Designing a minibinder against a YCII-related domain

The binder covered a surface made of a loop, the helix that follows it and neighbouring strands, on a YCII-related domain-containing protein from the Asgard group.

Target sequence: METQSFVIMLRPANDYGTEGTEEKVSEHFKYLQSLLKDGTLTMAGRFSEVLIGLTMIEAKSREAALEIMRNDPAVKSGIFHAELYPWRIALKAE

Starting binder, 72 residues: MKEFLKLSREEQIAEVRRLVEKGDEDAYKFMFRIHAYVQKNPVPEEFREFVKENLLKAAKKVGRDDEMPFVL

Predicted structure:
């Protein structure tokens, strides 16, 4: 089935850095690693100079991409704010 | 954390080194909180880098260094 490309933009919420944050961040990374293994996640990282993370995914629809975003343990727990944007890949290195 | 923030910078540096030497899970968790604080607040860049380096060391001691590319 054909997929579309999306970017999830992540920002720390006010609660980021409180006790327990490190465990939610660990759960978040394991979630992203599982998405990488199954081919859903193509790239993830954070900006070096601002507190914004980007997670690039392939999904069948916007609704599927929103479900992926909302199932992220860091989003569910409220330590990250998340926004979803469809995007068009014009150039990509091999 | 409140008590850490009351320390002088020299005392904070010493406390970070003590946490890394202790090297257990609780030390890692507290280093994570210190790192989160210096990311969200104005501190000298050299201190921010010092905290970053020592969070990595603390993470290695508890087997979490594979998570650090997402944190640091």
């Amino acid at each position: 089935m054909e997929t579309q490309s999306f970017v999830i933009m992540l920002r720390p919420a006010n609660d980021y850095g409180t006790e327990g944050t490190e465990e939610k961040v660990s759960e978040h990374f394991k979630y992203l690693q599982s998405l990488l293994k199954d081919g859903t996640l193509t790239m993830a990282g954070r900006f070096s100079e601002v507190l914004i993370g980007l997670t690039m995914i392939e999904a069948k629809s916007r609704e599927a991409a929103l479900e992926i975003m909302r199932n992220d343990p860091a989003v569910k727990s409220g330590i990250f704010h998340a926004e979803l944007y469809p995007w068009r890949i014009a150039l990509k290195a091999e | 954390m409140k008590e850490f923030l009351k320390l002088s910078r020299e005392e904070q540096i010493a406390e970070v080194r003590r946490l890394v030497e202790k090297g257990d899970e609780d030390a890692y968790k507290f280093m994570f909180r210190i790192h989160a604080y210096v990311q969200k607040n104005p501190v000298p860049e050299e201190f921010r880098e010092f905290v970053k380096e020592n969070l990595l060391k603390a993470a290695k001691k508890v087997g979490r260094d594979d998570e650090m590319p997402f944190v640091l």

The target's loop included Y16 to E19, its helix presented E22, E23, V25, S26, F29, K30 and L32, and its strands supplied A44 to R46 and L51. All structures and binding changes here were computed, not measured. Each design was made from the best one so far, called the reference, and compared with it. Edited positions belong to the binder, and the residues they touched belong to the target.

The first design changed E to Y at position 67 and F to M at position 70. E67, in the fifth helix, had hydrogen-bonded to S26 and touched F29, while F70, in the tail, lay against F29 and L32. So edited, the binder was predicted to bind about as strongly, and the reference stayed. Y67 touched V25, S26 and F29, and M70 kept both partners, so added packing may have offset the lost hydrogen bond.

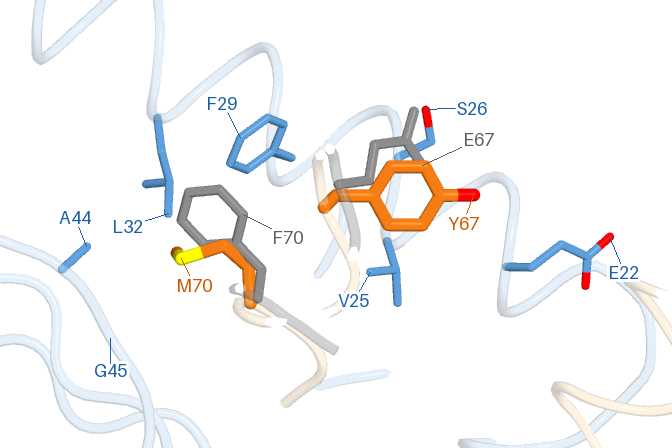
E to Y at position 67 and F to M at position 70 near target S26, F29 and L32, with old side chains gray, new ones orange and target residues blue. The close-ups each come from a single predicted structure, whose polar contacts are dashed; only those that persist from model to model count as bonds in the text.

Next came K to H at position 29, where the lysine, in the third helix, rested on E22. The variant was expected to associate less readily. It could not be placed reliably, but losing a positive charge beside an acidic patch was a plausible cause.

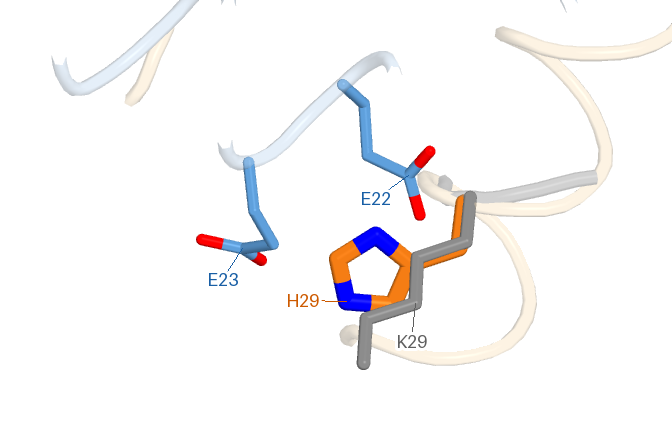
K to H at position 29, beside target E22 and E23.

V to E at position 71 replaced a tail residue whose backbone hydrogen-bonded to R46. This seemed to diminish predicted affinity. The binding geometry was uncertain, though a charge may have been unwelcome near the target's nonpolar V25 and F29.

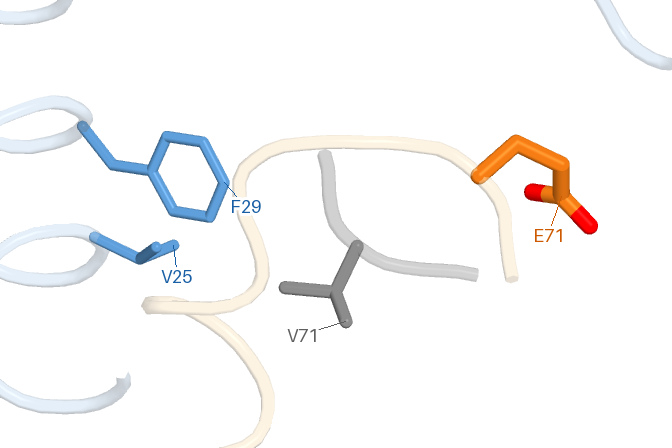
V to E at position 71, overlaid on the earlier pose near target V25 and F29.

R to M at position 33 altered a third-helix residue that only grazed G17 and E19. The binder was predicted to hold about as strongly, and the edit was dropped. Methionine merely brushed G17. Elsewhere, binder K29 gained a salt bridge to target E23 while binder F32 lost target Y16, perhaps an even trade.

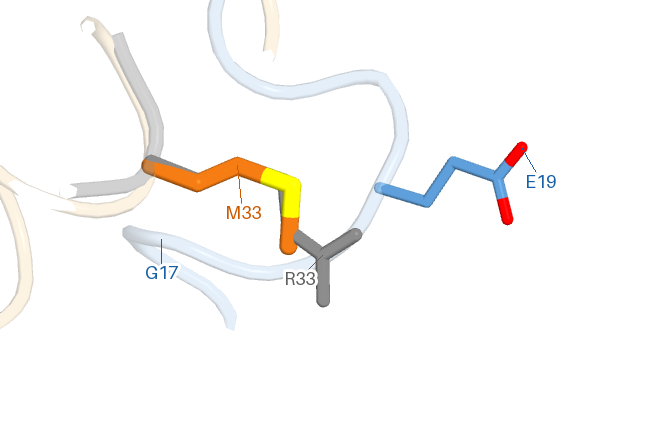
R to M at position 33, near target G17 and E19.

Y to W at position 28 enlarged a third-helix ring that lay against E22. In the modelling, this variant associated less readily. No dependable arrangement emerged, so contacts could not explain the loss.

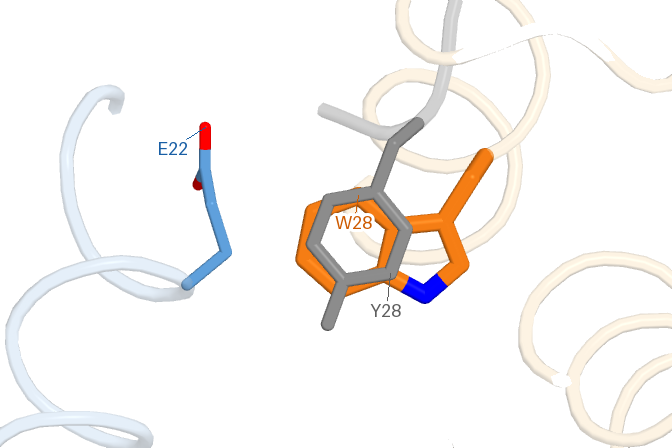
Y to W at position 28, beside target E22.

D to E at position 66 lengthened a fifth-helix side chain with no steady partner. This enhanced predicted affinity, and the design became the reference. E66 lay against F29, suggesting that one extra methylene let it reach the ring with its charge unchanged.

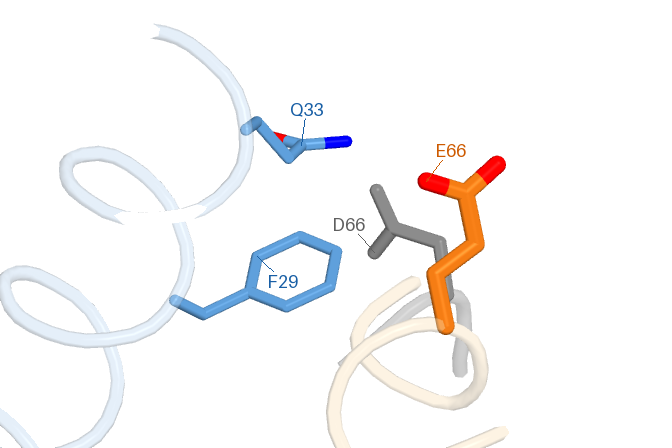
D to E at position 66, near the target's F29 and Q33.

Another design paired Y to N at position 28 with R to T at position 64. Y28 had rested on E22, and R64, in the fifth helix, had skimmed E22 and S26. The binder was predicted to bind far less strongly. Its placement was unresolved, and neither edit could be blamed alone.

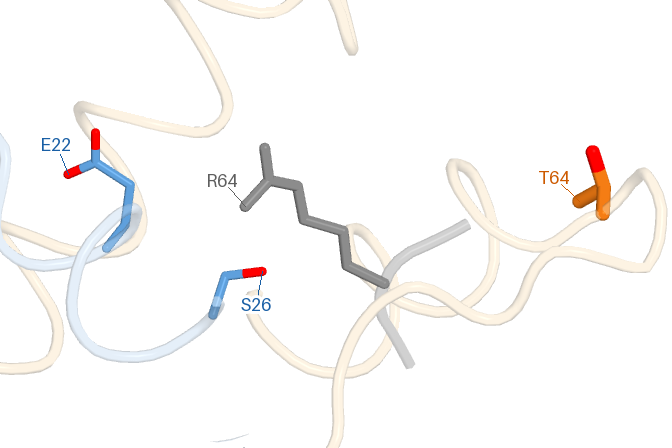
R to T at position 64, overlaid on the earlier pose near target E22 and S26.

R to Q at position 33 replaced the arginine that lightly touched G17, T18 and E19. The variant was expected to associate more readily and became the reference. Q33 settled against T18 and E19, and binder F32 and A36 both gained target G17. A neutral, polar amide apparently let the helix fit this loop more closely.

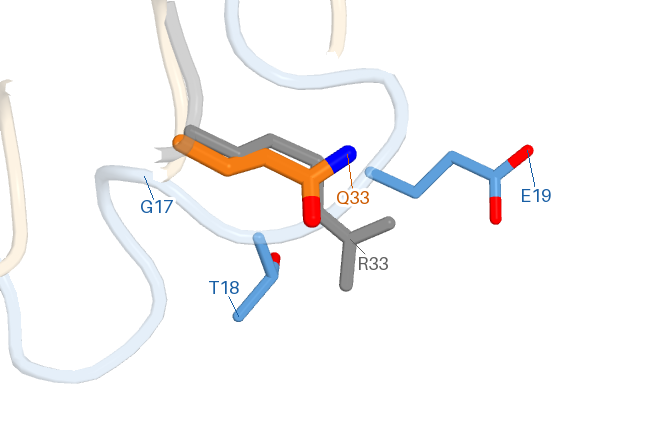
R to Q at position 33, beside target G17, T18 and E19.

Q to H at position 33 was then combined with Q to F at position 39, further along the same helix. Q33 had touched T18 and E19, and Q39 had touched L51. Predicted affinity fell sharply. H33 hydrogen-bonded to the G17 backbone and kept E19, and F39 met P12 and L51, but binder F32 and A36 lost target G17. Either ring might have disturbed the fit along the loop.

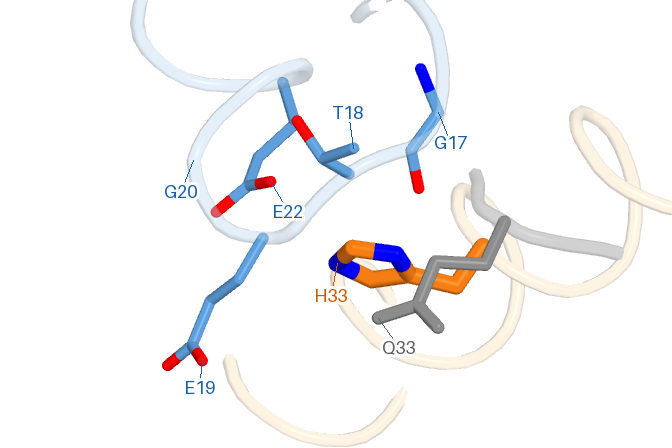
Q to H at position 33, near target G17 to G20 and E22.

E to S at position 67 came with V to K at position 71, altering residues that hydrogen-bonded to S26 and, through the backbone, R46. With these edits, much weaker binding was predicted. No trustworthy complex emerged, and the shorter side chain, the added positive charge or both could have been responsible.

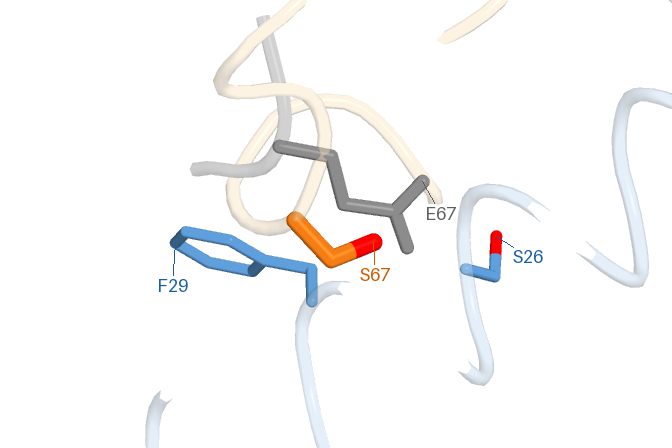
E to S at position 67, near target S26 and F29.

P to K at position 69 replaced a fifth-helix proline in faint contact with R46. The variant was computed to associate less readily. K69 only grazed F29, and binder Q33 lost target T18, so the cost may have arisen away from the edit.

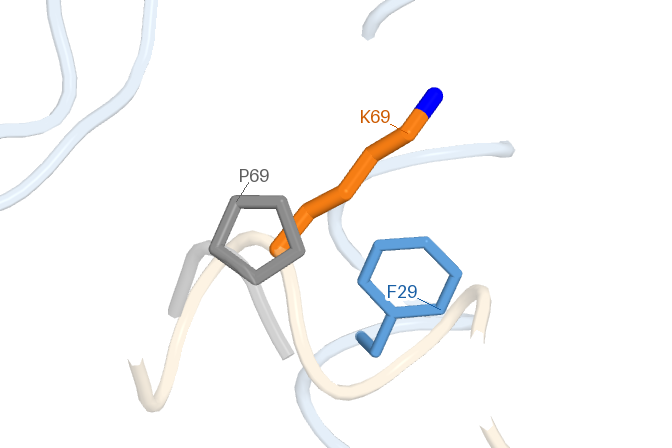
P to K at position 69, near target F29.

Q to S at position 33 shortened the side chain lying against T18 and E19. This seemed to diminish modelled affinity greatly. Serine scarcely reached G17, which binder F32 and A36 also lost. It was probably too short to support the loop.

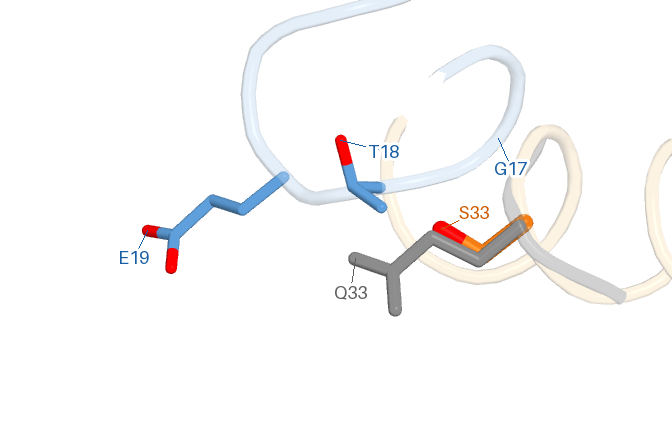
Q to S at position 33, beside target G17, T18 and E19.

K to D at position 29 reversed the charge resting on E22. So edited, the binder was predicted to bind far less strongly. D29 still touched E22 and hydrogen-bonded to the G20 backbone, but its carboxylate sat close to those of E19 and E22. Repulsion likely outweighed the new bond.

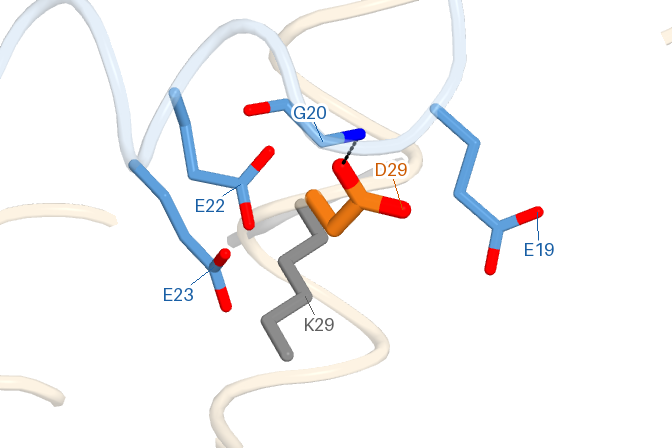
K to D at position 29, among target E19, G20, E22 and E23.

E to Q at position 67 was paired with V to F at position 71. E67 had engaged S26 and F29, and the V71 backbone had bonded to R46. The variant was expected to associate much less readily. It could not be positioned with confidence, leaving the cause open.

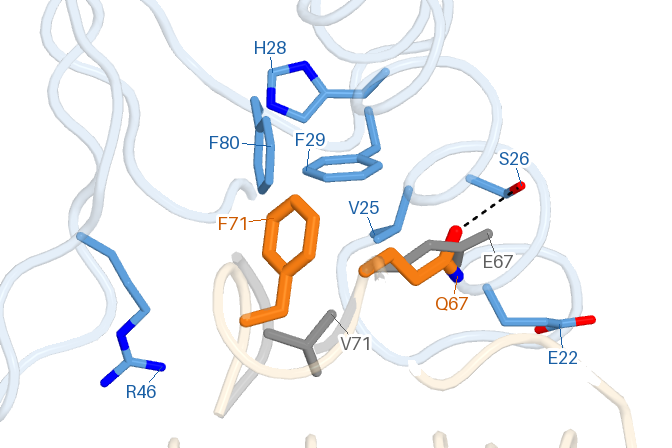
E to Q at position 67 and V to F at position 71, near target V25, S26, F29 and R46.

L to F at position 55 was combined with P to K at position 69. L55, in the fourth helix, had no steady target contact, and P69 had skimmed R46. The pair enhanced predicted affinity and became the reference. F55 also lacked a steady partner and K69 only brushed F29, but binder E67 gained a salt bridge to target K30, and binder M68 gained target V25 and S26. Some contacts went, including binder A36 with target G17 and the binder V71 backbone bond to target R46. Since the lysine alone had been unfavorable, phenylalanine made the difference in this pairing, perhaps by repacking the binder from within.

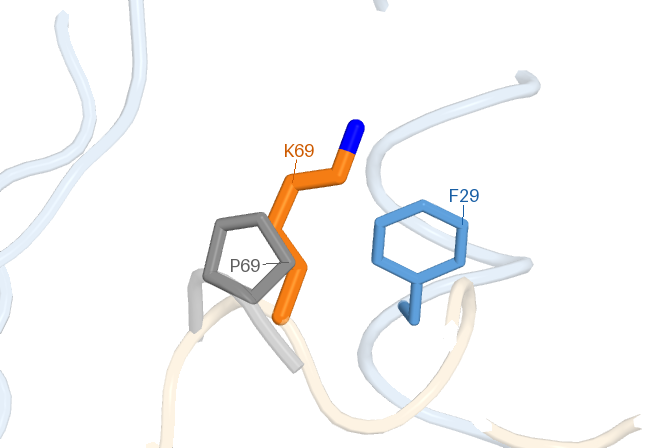
P to K at position 69, shown with target F29.

F to H at position 70 came with L to D at position 72. F70 had lain against F29, L32, A44 and G45, and both tail residues had made backbone hydrogen bonds to R46. The edited binder was predicted to bind far less strongly. H70 hydrogen-bonded to H28 and the G45 backbone, while D72 hardly met R46. The new polar bonds apparently could not replace the nonpolar packing and both bonds to R46.

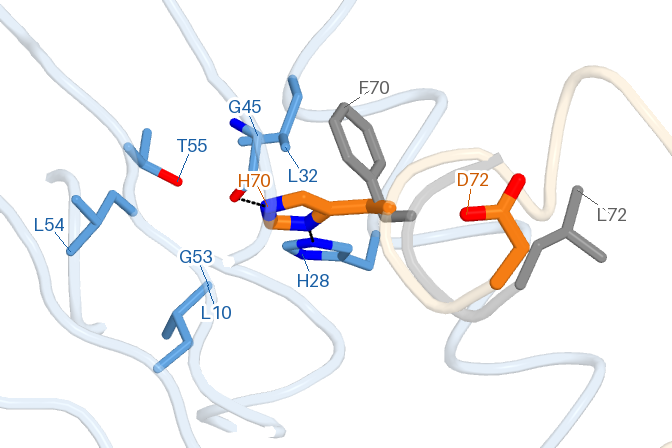
F to H at position 70 and L to D at position 72, near target H28, L32 and G45.

Q to M at position 33 exchanged the amide against T18 and E19 for a nonpolar thioether. Computed affinity dropped steeply. M33 only grazed G17 and E19. Binder Y28, R64 and M68 gained interactions with target E22, but binder K29 lost it, and binder F32 lost target Y16 and G17. Methionine had earlier matched arginine, probably because neither engaged the loop as glutamine did.

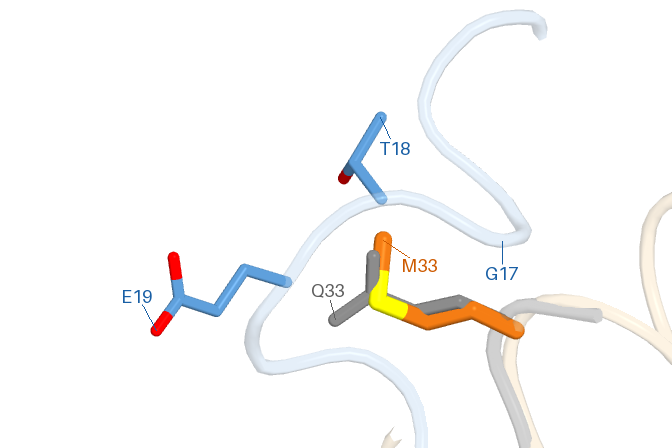
Q to M at position 33, beside target G17, T18 and E19.

The best design carried R to Q at position 33, L to F at position 55, D to E at position 66 and P to K at position 69. It was predicted to bind far better than the start, with a confidently modelled interface.

Final sequence: MKEFLKLSREEQIAEVRRLVEKGDEDAYKFMFQIHAYVQKNPVPEEFREFVKENFLKAAKKVGRDEEMKFVL

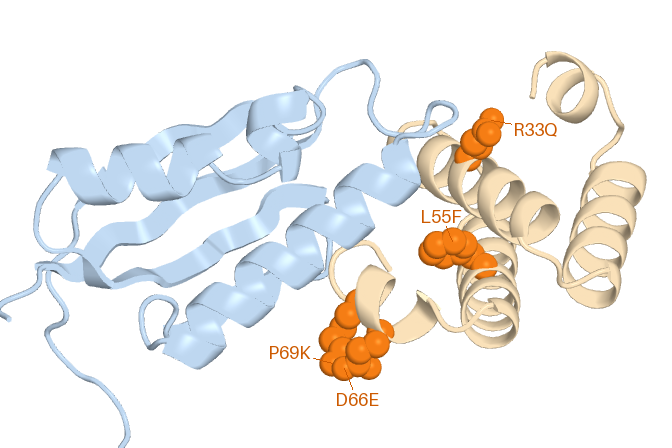
The whole final complex, with the target pale blue, the binder pale orange and side chains that differ from the start as orange spheres.

Overall, the predictions favored a binder that held this target in two places. In its third helix, they favored an aromatic F32 spanning target Y16, G17, T21, E22 and V25, with Y28 and a positive K29 beside target E22. Glutamine suited position 33, against target T18 and E19, better than anything else tried, while binder A36 and K40 also held the loop.

In the fifth helix and tail, they favored glutamates at 66 and 67, the first reaching target F29 and the second S26 and K30. Nonpolar M68, F70 and V71 packed along the target's helix, and the backbone at 70 and 72 bonded to target R46, with F55 apparently helping indirectly alongside K69. The predictions disfavored histidine or aspartate at 29, tryptophan at 28, serine or methionine in place of Q33, glutamate at 71, paired polar replacements at 70 and 72, and K69 without F55.